# Nanobody design against a Rhizobium grahamii HTH regulator

The target was an HTH family transcriptional regulator from Rhizobium grahamii, possibly a single domain of it.

Target sequence: MIEQDIFRALADSTRRTIFEKLANGSMNATMLRQGMDISQPAMSQHLAVLRAAGLVREQKDGRFVNYEVDPGGLALIAQWLARYRAYWPARIDDLKVLLKDMDQ

Starting nanobody, numbered sequentially: QVQLQESGGGLVQAGGSLRLSCAASGITISNQTVAWYRQTPGKQRERIAIIFENGYTRYVDSVKGRFTISRDDAKNTMYLQMNSLIPEDTAVYYCNLRVYDDDSSEDFWGRGTQVTVSS

Structure prediction before any mutation:
Amino acid sequence: MIEQDIFRALADSTRRTIFEKLANGSMNATMLRQGMDISQPAMSQHLAVLRAAGLVREQKDGRFVNYEVDPGGLALIAQWLARYRAYWPARIDDLKVLLKDMDQ
Amino acid sequence: QVQLQESGGGLVQAGGSLRLSCAASGITISNQTVAWYRQTPGKQRERIAIIFENGYTRYVDSVKGRFTISRDDAKNTMYLQMNSLIPEDTAVYYCNLRVYDDDSSEDFWGRGTQVTVSS
Repeated sequence: MIEQDIFRALADSTRRTIFEKLANGSMNATMLRQGMDISQPAMSQHLAVLRAAGLVREQKDGRFVNYEVDPGGLALIAQWLARYRAYWPARIDDLKVLLKDMDQ
Repeated sequence: QVQLQESGGGLVQAGGSLRLSCAASGITISNQTVAWYRQTPGKQRERIAIIFENGYTRYVDSVKGRFTISRDDAKNTMYLQMNSLIPEDTAVYYCNLRVYDDDSSEDFWGRGTQVTVSS
């Protein structure tokens, strides 16, 4: 199941860090490794897991490879969260009411 | 020298099956990203099935459940099993091997094999 692949991919803290870096802009593997104490083979394995889960995709520029967040993977996360909207805290709704009152 | 050679294409009636093969030489395909693409006239080449370096597979929706990508490491060959074929599957099919080197990659392509599905 695609949801199972996404959760498996993001269970690892290193892969969450990679995903967060890519959310700020596309990067190659060398840029991703900056500030991370992991080898190039380890980064390659993490990227493969993220690509297989549909969370990350490649951009090629000639021979050069950059990585970016895959909008399809984000959509699946959003759909998963939306199934459980009934459990979202009432405070969000209370804040919306408060903000409307302030505008008056 | 890396070379890819496809086989198994041809004419098949709707509802039928074909198995495409792609033999690789000059590199082992195990632990590499391998894929099948197809192209119809006037359209860009579309990746339809992939095996990632970690062994996971993905398919585009139009072939999911009907096509299966696989590889045989002992024969250094990848396959595409195509079941329940429909006329919309008519295309030239290409195998692809992508080899990564740090911040770059190189693609190797087969010559393509025609698959034609008649109604």

All structures and binding changes here are computational predictions, not experimental observations.

## The CDR3 tip

The first mutant was D102G/S104T. In the binder's CDR3, D102 grazed target Q40 and S104 rested on target R63. It ranked better and became the parent sequence. G102 stayed marginal, while T104 also reached target F64. Threonine's extra methyl may suit that ring, and glycine may ease the turn, but the effects were not separated.

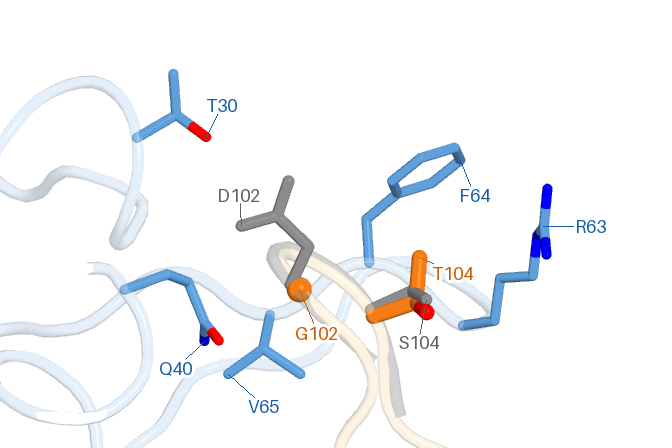
S104T and D102G near target Q40, R63 and F64, with old side chains gray, new ones orange and target residues blue. Throughout, dashed lines are the polar contacts of just the one model drawn; the discussion ignores those that don't recur across predictions.

## CDR2 and the target helix around A52

F52R/Y56F altered two CDR2 aromatics: F52 lay against target R51 and A52, and Y56 against A52. Predicted binding was far weaker, and the model could not place the binder reliably. Whether the added charge or the lost hydroxyl mattered more was unclear.

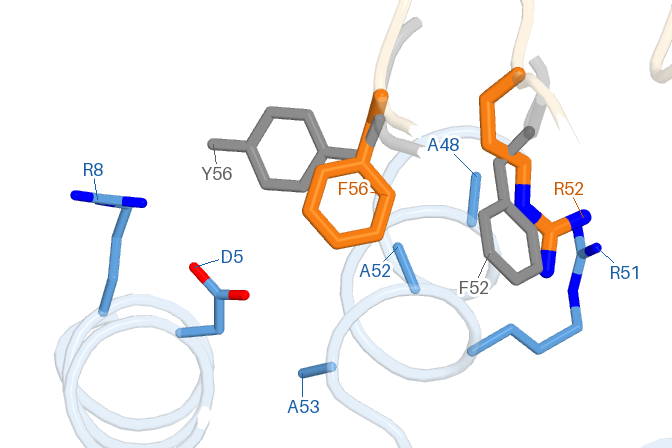
F52R and Y56F, laid onto the earlier pose, near target R51 and A52.

In N54F/G102S, CDR2's N54 only brushed target A48, V49 and A52, and G102 brushed target Q40. The mutant came out far behind in the prediction. F54 packed on those same helix residues and S102 made only glancing contacts, so the contacts did not explain the drop.

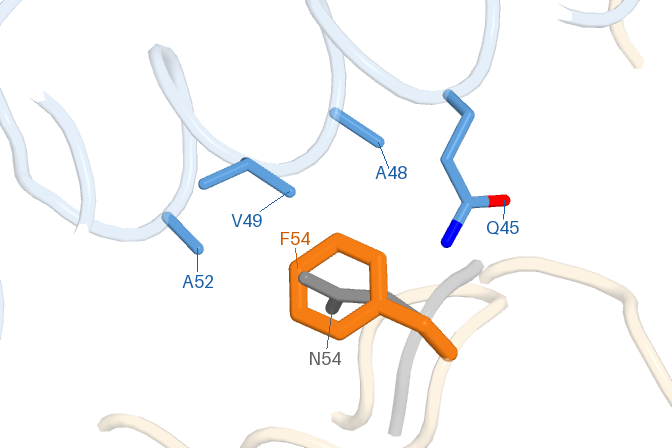
N54F beside target A48, V49 and A52.

N54F/Y100W paired the same CDR2 change with one at CDR3's Y100, which hydrogen-bonded to target R51 and E58 and leaned on E58. It ranked much worse, with no dependable placement. Both changes added bulk, and N54F was common to this drop and the previous one.

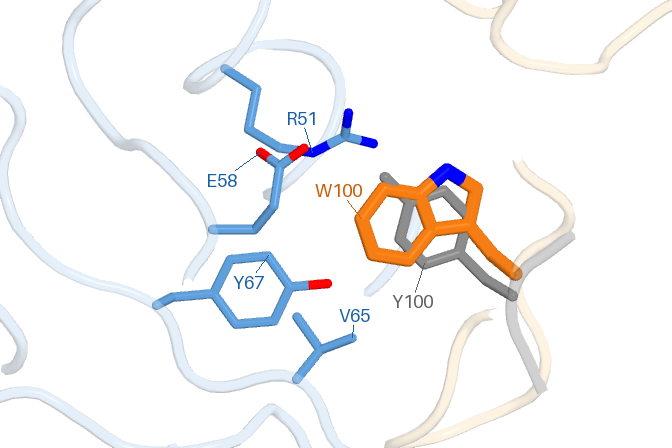
Y100W among target R51, E58, V65 and Y67.

F52L/E106R replaced the ring lying on target R51 and A52, along with a CDR3 glutamate at the fringe of target K60. The pair was expected to hurt badly, and the binding position became uncertain. Leucine may cover the helix less well, and arginine may be repelled by K60.

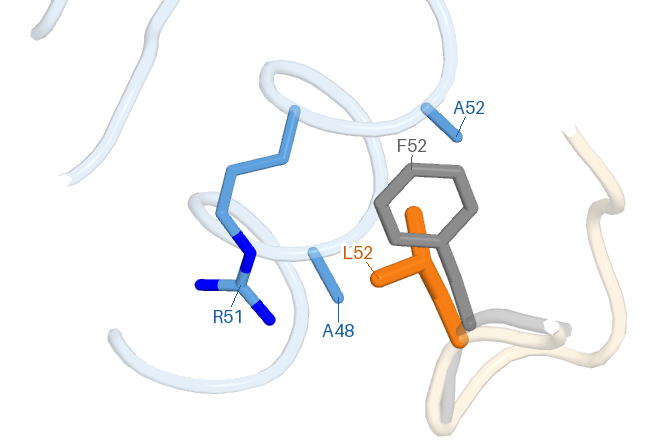
F52L next to target A48, R51 and A52.

## CDR3 along the target strands

Y56L/D103L changed CDR2's Y56, on target A52, and CDR3's D103. That aspartate touched target N28, hydrogen-bonded to the backbone of A29 and T30 and the T30 side chain, and paired backbones with V65. The mutant ranked far worse and had no trustworthy docked structure. A short carboxylate suits the exposed backbone NH groups at the start of a helix, and leucine cannot accept their hydrogen bonds.

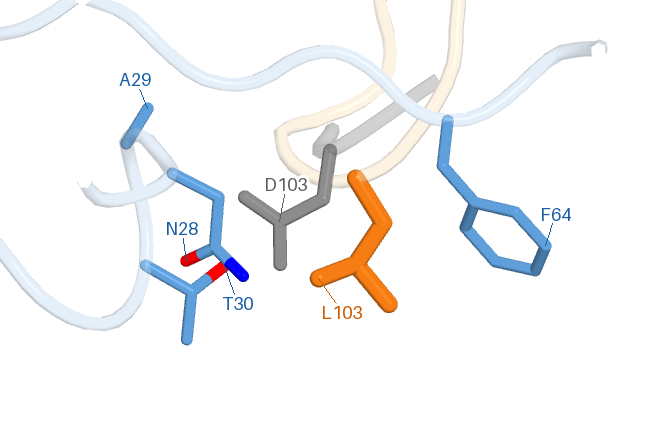
D103L facing target N28, A29 and T30.

E53M/S105R removed a CDR2 salt bridge to target R51 and a CDR3 serine that hydrogen-bonded to target K60 and paired backbones with R63. It was predicted to weaken binding greatly, and no convincing complex emerged. Losing an acid and adding a base probably suited this positively charged surface poorly.

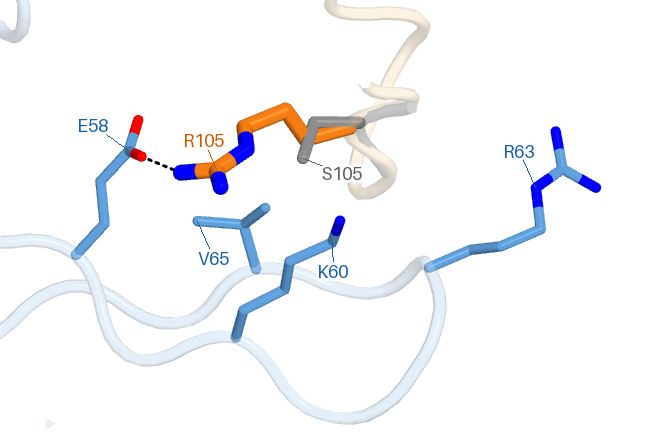
S105R near target E58, K60 and R63.

Y100F/S105A took two hydroxyls from CDR3, where Y100 hydrogen-bonded to target R51 and E58, and S105 to target K60. This mutant came out ahead in the prediction and became the parent sequence. F100 packed against target R51, E58 and V65, while A105 kept the backbone pairing with R63. The lost hydrogen bonds were apparently dispensable, perhaps because they barely repaid the cost of shedding water.

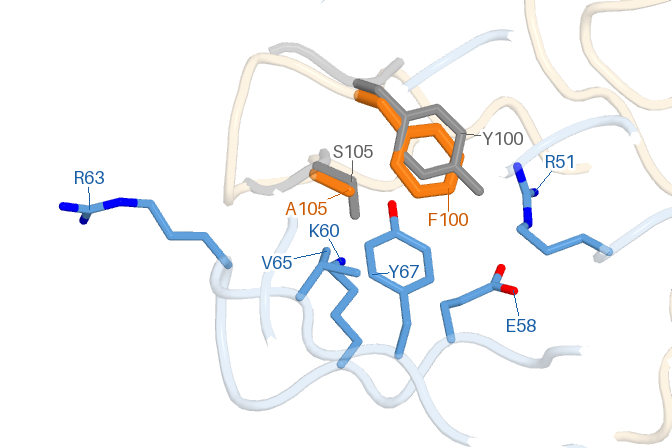
Y100F and S105A with target R51, E58, K60, R63 and V65.

D103S/A105P addressed the aspartate at target A29 and T30 and the alanine paired with target R63. Predicted binding was much weaker, with the binder's position unresolved. Serine lacks the carboxylate and proline lacks a backbone NH, so either could have loosened CDR3.

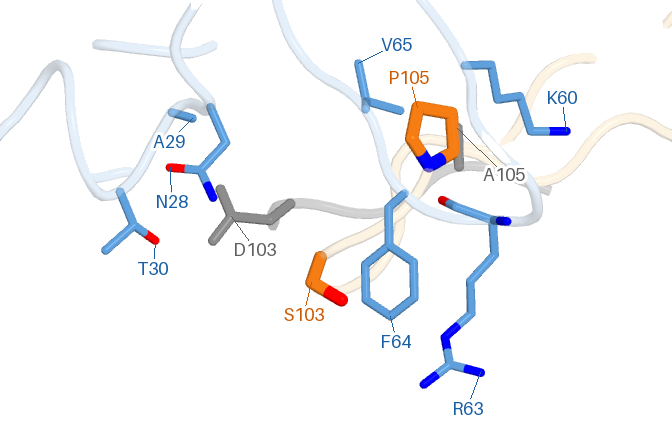
D103S and A105P, laid onto the earlier pose, near target T30, R63 and V65.

A105Q/E106D changed the same alanine and its neighbour, which lightly touched target K60. It ranked far worse. Q105 retained the backbone pairing and D106 formed a salt bridge with target R63, although binder R58 left target A52 and binder R98 moved away from K60. These contacts offered no clear reason for so large a drop.

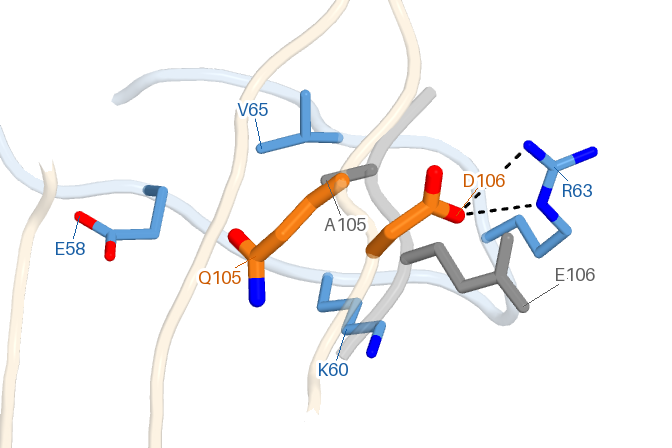
A105Q and E106D near target K60 and R63.

## Flanking residues in CDR2 and CDR3

F52L/R58K changed two CDR2 residues that rested on target A52, with F52 also covering R51. The mutant fell far behind in the prediction. L52 kept only A52, and K58 had no lasting contact. Flat side chains may cover this helix better than leucine and lysine do.

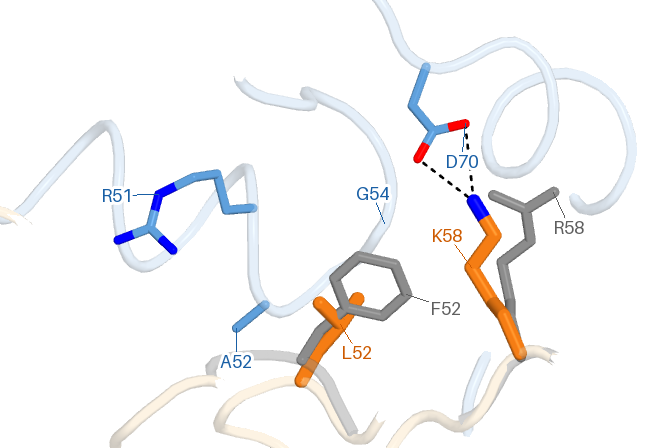
R58K and F52L, with the old binder laid onto the new pose, near target R51, A52 and D70.

D103S/T104W replaced the aspartate bonded to target A29 and T30 and the threonine against target R63 and F64. It was expected to hurt severely, and the model found no reliable fit. The missing carboxylate was again a suspect, though tryptophan may also have crowded the loop.

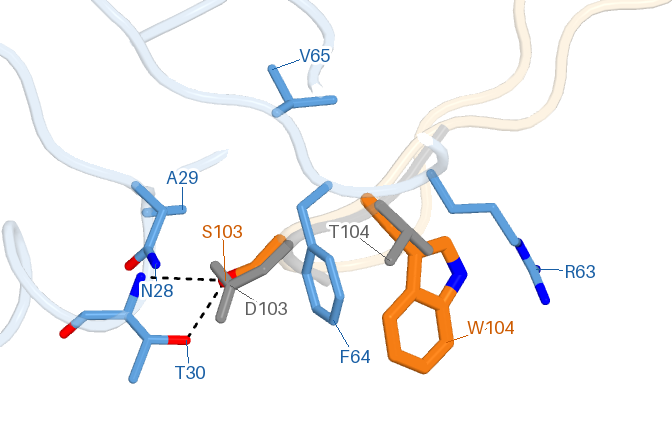
D103S and T104W near target T30, R63 and F64.

Next came Y56F/R98H. In this parent, Y56 touched target A52 and D5 and hydrogen-bonded to D5, while CDR3's R98 formed a salt bridge with target E58, close to the like-charged K60. The mutant ranked worse. F56 kept only A52, H98 packed on and hydrogen-bonded to E58, and binder R58 lost A52. Giving up the hydroxyl and the salt bridge probably outweighed any relief from repulsion.

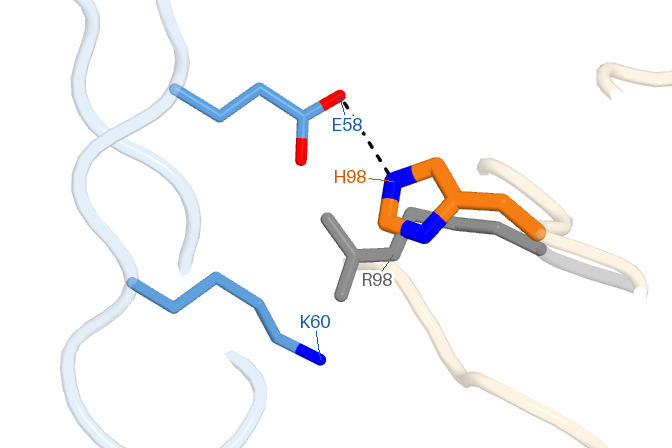
R98H beside target E58 and K60.

## Side chains around the target's R51, T30 and K60

N54L/D107Y changed the asparagine skimming target A48, V49 and A52 and a CDR3 aspartate salt-bridged to target K60. Predicted binding was far weaker, without a credible docked arrangement. The lost charge pair may have been responsible, or a hydrophobic residue at 54, as in both N54F mutants.

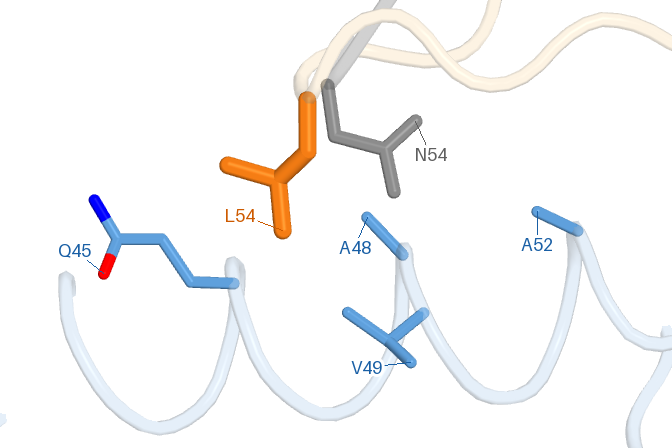
N54L beside target A48, V49 and A52.

R58I/D103M replaced the CDR2 arginine on target A52 and the aspartate at target A29 and T30. It ranked much worse, and its placement was uncertain. Like leucine, methionine could not stand in for the carboxylate's hydrogen bonds, though R58I may have contributed.

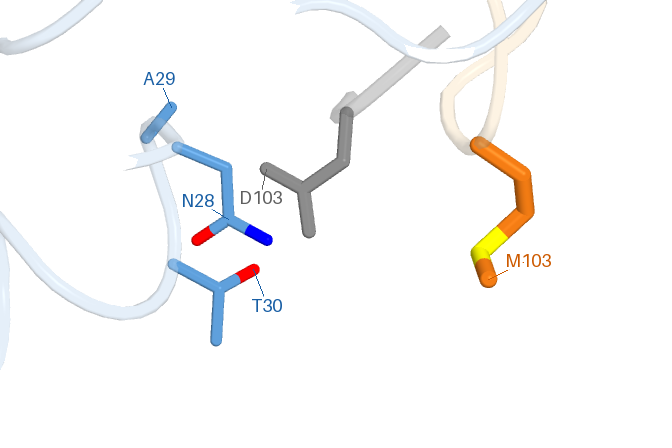
D103M, laid onto the earlier pose, near target N28, A29 and T30.

F52E/G102N altered the ring on target R51 and A52 and the glycine near target Q40. It was predicted to weaken binding sharply, leaving no well-defined complex. Glutamate might have paired with R51 but would also sit near target E58, and asparagine may have restricted the CDR3 turn.

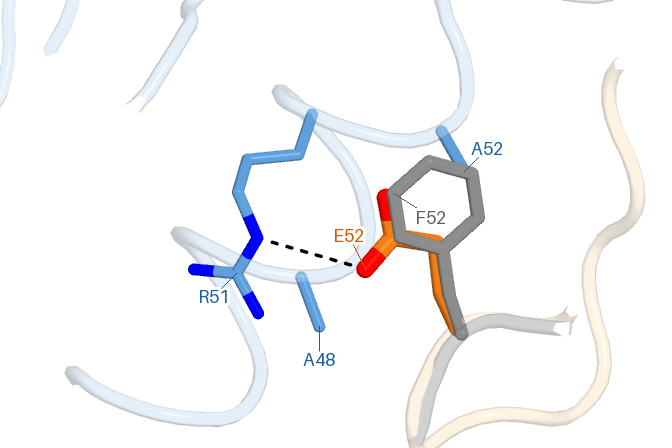
F52E next to target A48, R51 and A52.

E53H/D103E changed the glutamate salt-bridged to target R51 and the aspartate bonded to target A29 and T30. The mutant came out far behind in the prediction, with no secure placement. Position 103 kept its charge, so side-chain length may matter there, but the loss of E53's salt bridge could also explain the result.

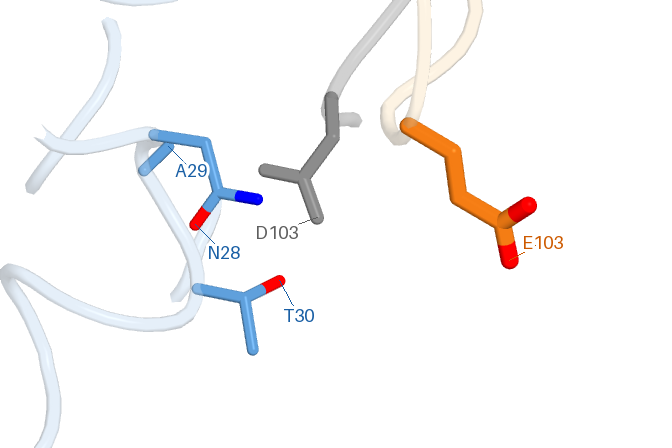
D103E, laid onto the earlier pose, near target N28, A29 and T30.

Q32H/F52R changed CDR1's Q32, which had no regular target contact, and F52, which lay on target R51 and A52. It ranked better and became the parent sequence. The binder shifted. H32 still made no steady contact, while R52 kept the packing and formed a salt bridge with target E58, despite the nearby positive R51.

Binder N54 settled on target A52, and Y56 moved to target G54 and hydrogen-bonded to D70. Binder E53 lost its salt bridge, and Y56 and R58 left A52. F52R had fared badly alongside Y56F, so it may depend on the Y56 hydroxyl, on Q32H or on the intervening Y100F/S105A.

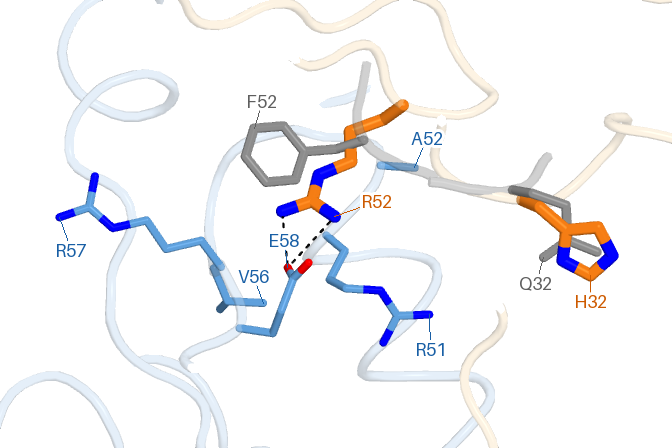
F52R and Q32H, with the old binder laid onto the new pose, near target R51, A52 and E58.

## The whole interface

The best design carried Q32H/F52R/Y100F/D102G/S104T/S105A. It ranked far better than the start, and its interface was predicted with confidence.

Final sequence: QVQLQESGGGLVQAGGSLRLSCAASGITISNHTVAWYRQTPGKQRERIAIIRENGYTRYVDSVKGRFTISRDDAKNTMYLQMNSLIPEDTAVYYCNLRVFDGDTAEDFWGRGTQVTVSS

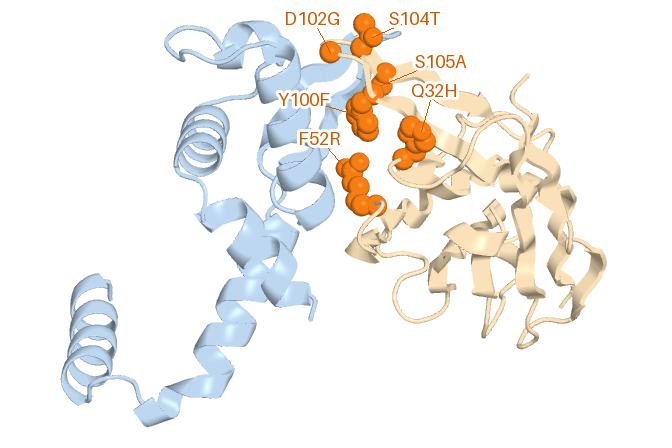
The final complex, with the target pale blue, the binder pale orange and side chains that differ from the start as orange spheres.

Because changes came in pairs, the preferences at single positions remained inferences. In CDR3, the predictions favored aspartate at 103 against target A29 and T30, and every mutant that replaced it ranked far worse. They also favored glycine at 102, threonine at 104 against target R63 and F64, and a small residue at 105, preserving the backbone pairing with target R63 and V65. Binder F100 covered target R51 and E58, while R98 and D107 supplied opposite charges to target E58 and K60.

In CDR2, the predictions favored a side chain at 52 that covered target R51 and A52: phenylalanine or, in the final context, an arginine that also reached E58. They favored keeping E53 and N54 against target A52, Y56 with its hydroxyl toward target D70, and R58, which ended in a salt bridge with D70.

The changes to avoid, on these predictions, were hydrophobic residues at binder position 54, leucine or glutamate at 52, tryptophan at 100 or 104, proline or long side chains at 105, and added positive charge at 105 or 106 beside target K60 and R63.